Q: The target is a probable nicotinate-nucleotide adenylyltransferase from Paracoccus.

Target sequence: MIAKTPLVLPGMRIGLLGGSFDPAHEGHVHITENALCRFGLDRVWWLVSPGNPLKTQGPAPIDARIDKARQLMRHPKVDITDIEAQLGTRLTVDTIAALQRQCPGVHFVWLMGSDNLVQFDRWDRWNEIAQRVPLGVLARPGSRLAARRSRTARILRRWRLPEANARLLPVMNTPAWVLANLPMSHLSSTLIRLGRSPQTEETG

Starting minibinder: MSKEDLSPEERDRLFEEELERNFREREELFEAAAEAAGEGEGAFEELLREASPKNREILEAFVEEGVSPADMLEETRRR

Predicted starting complex, target first:
Amino acid sequence: MIAKTPLVLPGMRIGLLGGSFDPAHEGHVHITENALCRFGLDRVWWLVSPGNPLKTQGPAPIDARIDKARQLMRHPKVDITDIEAQLGTRLTVDTIAALQRQCPGVHFVWLMGSDNLVQFDRWDRWNEIAQRVPLGVLARPGSRLAARRSRTARILRRWRLPEANARLLPVMNTPAWVLANLPMSHLSSTLIRLGRSPQTEETG
Amino acid sequence: MSKEDLSPEERDRLFEEELERNFREREELFEAAAEAAGEGEGAFEELLREASPKNREILEAFVEEGVSPADMLEETRRR
């Protein structure tokens, strides 16, 4: 199965951010902008999930989610994509494998929030994901300790790059990962002051 | 080819063995880079020329980012 991708050339460093984006929100923008800078990425691709047809409750139609995401995320280095729908893949490991086959010479980095890292060892074939692609983890204040205590972080502790060297991550041999600090966004601070809960980052 | 036929303990052991091999390979690359950097630019350029394409990309990233191979080796060993 072949997907129509954004423009891509060998040697490019591309972050992959999976999620439902239902709808996309400022938290997705915040993590994306930080990832571009911290990991020295040429681009970030949002992988808007197709949804699970077996669930009784699903996200809004993918076209609507993509349209809203493009209205919100206007950064010139970010592409909003339906690549997983085109590939017909359901598991992250299969999406990554297909992209690596289709885009030889490209340096992909799997991006996730700290909450995703805490659950990562429960993803189907998570070991294979970690062997295929470096992991760029961005941790909100207050979640960094849980991320460091996760089973994934303990198993892969020796393959963690210092945050100061995060720009090396895309080209490292795998396994490789970075736990980078994600500063509190302006919107999250405003919502806290108004007594509302900030939105939780949702990836993969 | 039969990873699904392994017990959970056997799968974990296999993964740990793969991790240990990858760690030794990374350590060897950083050791070579640290030694070559200490010998001067000519030695490092020769390391680049002899390196696999993947290792060359890693070494070139060290240069581009100004990363000391010796410092990276020390950090790798401390974990």

A: Every structure and binding effect here is a computed prediction, not a measurement.

Q: The first trial makes I58L and V67M in the binder. I58 rests against target M172 and N173, and V67 against L168. How does this variant stack up against the start?

A: Far behind it in predicted binding, so the start remains the working design. No reliable bound structure emerges, leaving it unclear which replacement is responsible.

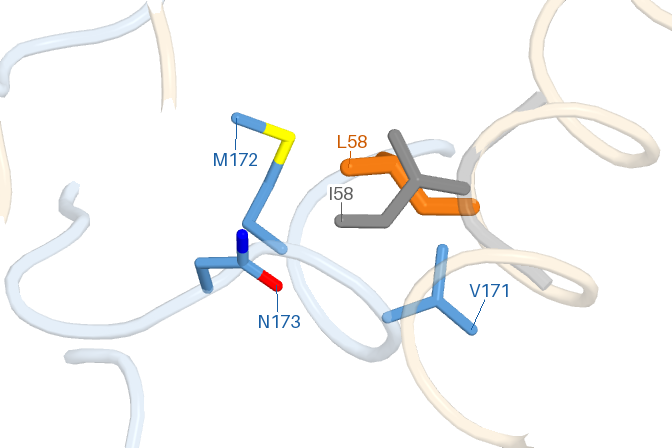
I58L near target V171, M172 and N173, with the old side chain gray, the new one orange and target residues blue. In every panel, a dashed line is a polar contact in that particular model; the text follows the consensus of the predictions, so the two can differ.

Q: Binder R26, in helix 1, touches target M172 and hydrogen-bonds to the backbone of N173 and P175. Does R26H weaken the interaction?

A: Yes, it is predicted to weaken it greatly, and is dropped. The binder cannot be placed with confidence. Histidine may be too short to reach those backbone atoms.

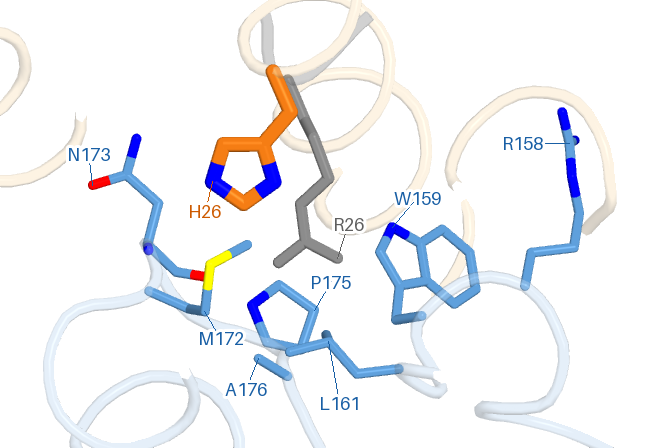
R26H beside target M172, N173 and P175.

Q: Binder L19, also in helix 1, sits against target L156, W159 and P175. Would L19V bind any differently?

A: Yes, more weakly by prediction, so leucine stays. Valine keeps target W159 and P175 but loses L156, suggesting that it underfills this hydrophobic patch.

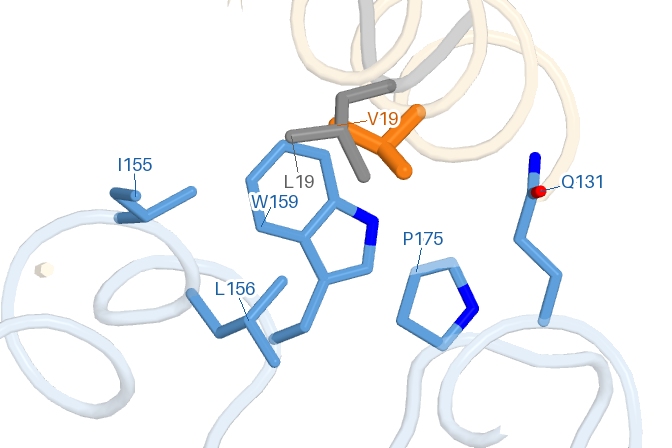
L19V among target L156, W159 and P175.

Q: Back to binder R26, with its bonds to the target backbone. Would R26Y be expected to raise or lower binding?

A: Lower it, most likely, so arginine stays. Tyrosine keeps those bonds but lies against target W159 and N173 instead of M172, and binder E64 loses its salt bridge to target R13. A rigid ring may fit here less well than a flexible chain.

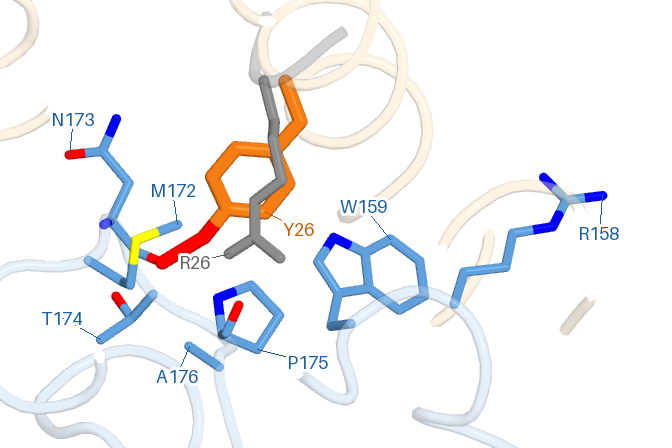
R26Y near target W159, M172, N173 and P175.

Q: Binder E75, in helix 4, contacts target P162. Does E75L retain, exceed or fall short of the working design's binding?

A: It falls short in the prediction and is set aside. Leucine touches target P162 and N165, but contacts shift elsewhere: binder F62 gains target M172, while binder F30, E64 and V67 lose target M172, R13 and L168, respectively. Those losses may outweigh the gains.

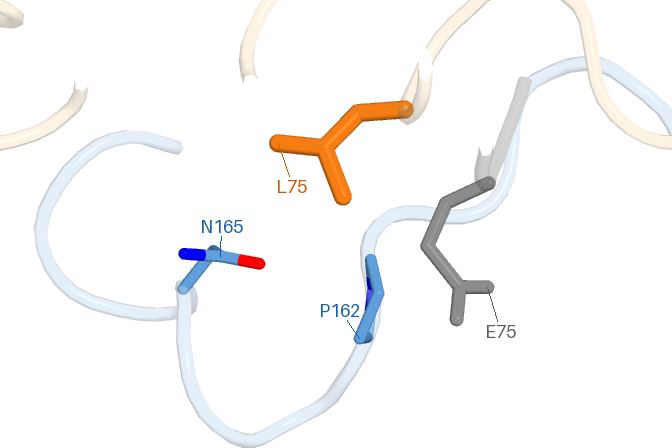
E75L beside target P162 and N165.

Q: Binder F23 leans on target R158 and W159, while binder E65 touches target L168 and forms a salt bridge with R167. What are F23L and E65N together likely to do to binding?

A: Likely nothing: predicted binding is about the same, and the working design stands. Leucine keeps the same partners, while asparagine holds only target L168. The salt bridge seems dispensable, unless the replacements offset each other.

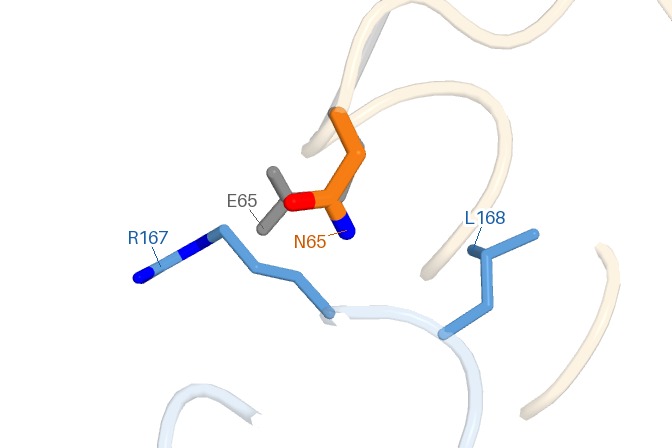
E65N beside target R167 and L168.

Q: Binder T76, in helix 4, has no consistent contact with the target. How does T76L stack up against the working design?

A: Ahead of it in predicted binding, so T76L is carried forward. Leucine just grazes target R158, and binder R26 gains a hydrogen bond to target N173. So light a touch explains little; leucine's greater tendency to form helices may contribute.

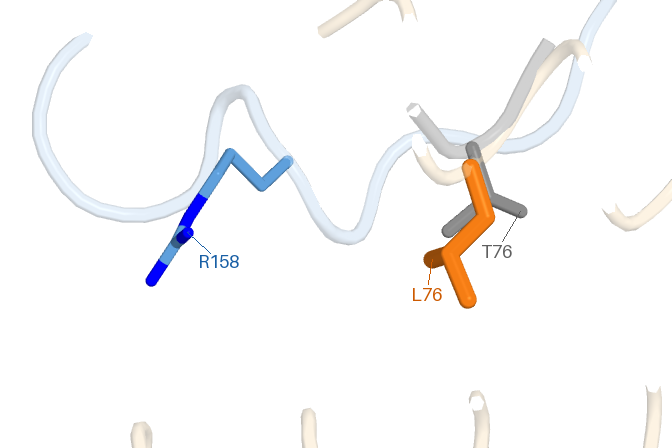
T76L near target R158.

Q: Does L76V, replacing that leucine at the edge of target R158, weaken the interaction?

A: Yes, the modelled interaction weakens, and leucine stays. Valine makes no lasting target contact. Like threonine, it is short and branches next to the backbone, so reach or helix preference probably matters more than hydrophobicity alone.

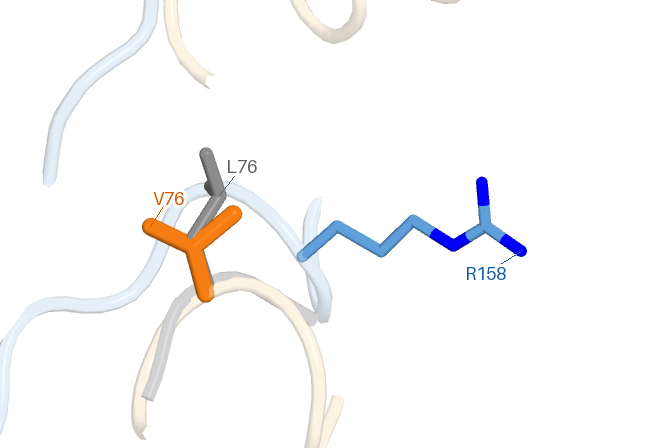
L76V near target R158.

Q: Binder R49, in helix 2, has no regular target partner, and I58, in helix 3, lies against target M172 and N173. Would R49E with I58E bind any differently?

A: Yes, more strongly by prediction, and both join the working design. Binder E49 still has no partner. E58 keeps the packing and hydrogen-bonds to the backbone and side chain of target N173. Binder N55 also bonds to N173, and binder N22 and F62 gain target W159 and M172, respectively. Binder R26 loses its recent bond, F30 its packing and E64 its salt bridge. The polar network around target N173 plausibly explains the gain, though neither replacement is tested alone.

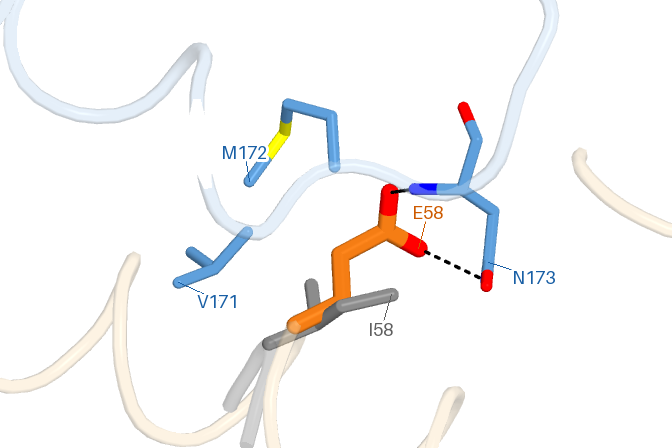
I58E beside target V171, M172 and N173.

Q: Binder K54 now touches target N173, the residue that binder E58 bonds to. Would K54M with E58I be expected to raise or lower binding?

A: Lower it, most likely, so neither is kept. Methionine still touches target N173 and isoleucine meets V171 and M172, but the hydrogen bonds from binder positions 55 and 58 vanish. Helix 1 contacts also shift, and binder D12 loses its salt bridge to target R151. Packing seems a poor substitute for the polar network, although K54M may share the blame.

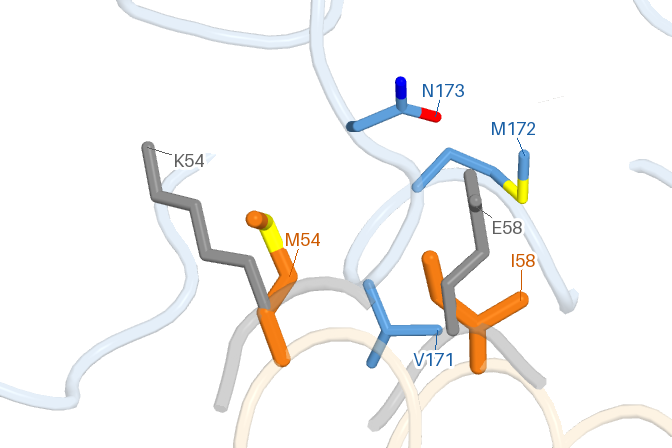
E58I and K54M near target V171, M172 and N173.

Q: F23I alters the binder's contact with target R158 and W159, and E58F its contact with M172 and N173. Does the pair retain, exceed or fall short of the working design's binding?

A: It is predicted to fall far short and is discarded. Isoleucine keeps the same partners, but phenylalanine touches only target M172, which binder F62 loses. Contacts gained by binder E64, E65 and V67 apparently cannot make up for the missing bonds to target N173.

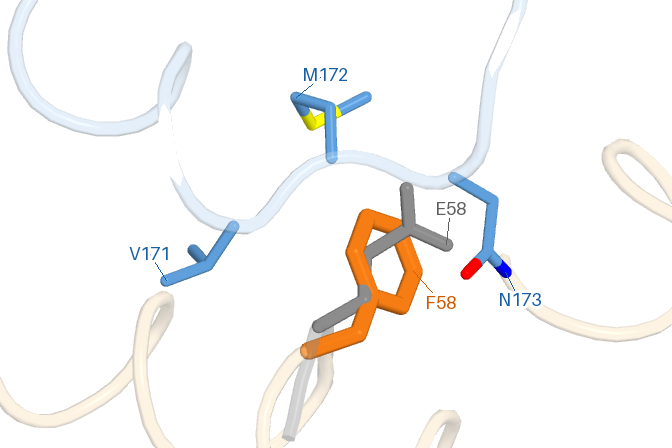
E58F beside target V171, M172 and N173.

Q: Binder D12 pairs with target R151, and binder E58 with target N173. What's D12E plus E58F likely to do to binding?

A: Likely diminish it sharply, by prediction, so the working design stands. Binder E12 keeps the salt bridge, while F58 again touches only target M172. With a large drop alongside different companions, E58F is the probable cause: its bulky ring cannot supply glutamate's hydrogen bonds.

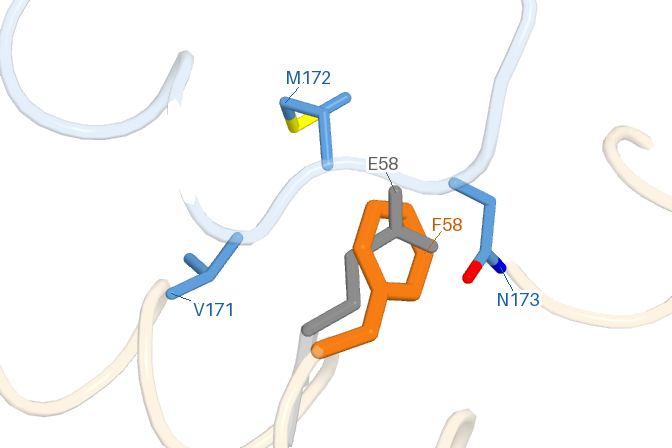
E58F with target V171, M172 and N173.

Q: In helix 3, binder A61 brushes target L168 and V171, and binder F62 rests on target L168 and M172. How does A61Y with F62D stack up against the working design?

A: Far behind it in predicted binding, and neither is kept. There is no trustworthy bound structure to inspect. Tyrosine might crowd the interface, and aspartate would put a charge against hydrophobic side chains.

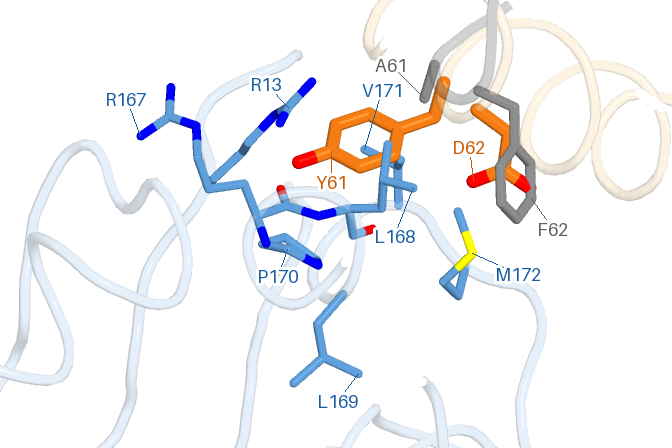
A61Y and F62D laid onto the working design's pose, near target L168, V171 and M172.

Q: Binder F62 covers target L168 and M172, and binder E75 meets target P162. Does F62E with E75P weaken the interaction?

A: Yes, severely in the prediction, so both are dropped. The bound arrangement is again uncertain. Burying a charge at binder position 62 may be costly, but proline could also disrupt helix 4.

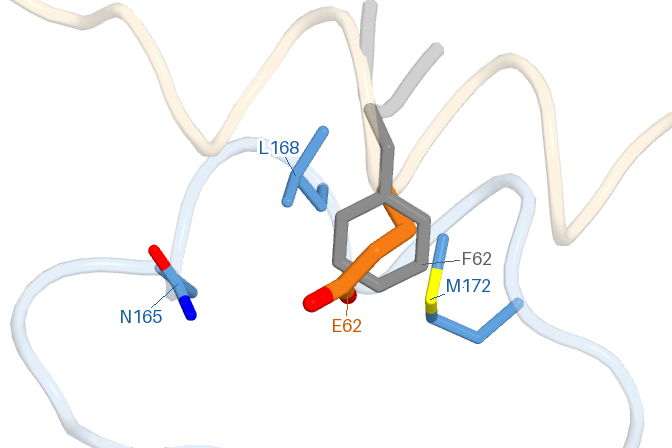
F62E laid onto the working design's pose, near target N165, L168 and M172.

Q: Binder A37, in helix 1, has no stable target contact, and E65, in helix 3, now touches only target L168. Would A37L with E65Y bind any differently?

A: Yes, it is predicted to bind more strongly, and both are carried forward. Leucine gains no target partner. Tyrosine lies against target R167 and L168 and hydrogen-bonds to R13. Binder V67 gains target N165 and L168, and binder M72 gains N165, while binder R79 loses a bond to the backbone of target R158. Tyrosine's broad ring and polar tip seem suited to this mixed surface, though A37L may contribute.

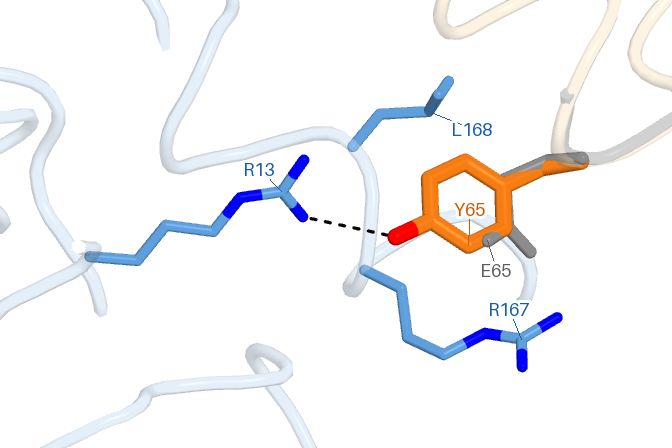
E65Y among target R13, R167 and L168.

Q: Which design is best overall?

A: The one carrying A37L, R49E, I58E, E65Y and T76L. It is predicted to bind far better than the start, with a confidently modelled interface.

Its sequence: MSKEDLSPEERDRLFEEELERNFREREELFEAAAEALGEGEGAFEELLEEASPKNREELEAFVEYGVSPADMLEELRRR

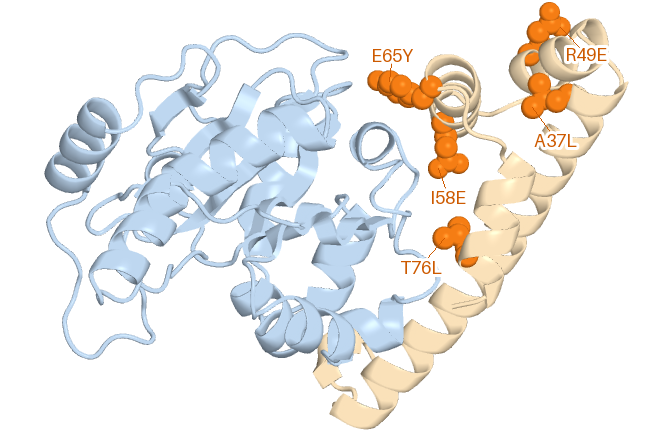
The final complex, with the target pale blue, the binder pale orange and side chains that differ from the start as orange spheres.

Q: What does this target want from a binder?

A: The predictions favor hydrophobic packing bordered by well-placed hydrogen bonds. In helix 1, binder F15, L19 and F23 cover the target surface around W126, L156 and W159. Leucine beats valine at 19, while 23 appears to tolerate leucine. Binder D12 pairs with target R151, and arginine at binder position 26, bonding to the target backbone, is preferred over histidine or tyrosine.

In helix 3, they favor glutamate at 58, joining binder N55 around target N173; phenylalanine at 62 against target L168; and tyrosine at 65, reaching target R13. These preferences are inferred from paired replacements. In helix 4, they favor glutamate at 75 and leucine at 76.

They argue against nonpolar side chains at binder position 58, especially phenylalanine, and short branched ones at 76. Acidic residues at 62, bulk at 61 and proline at 75 also look best avoided, although their individual effects remain unresolved.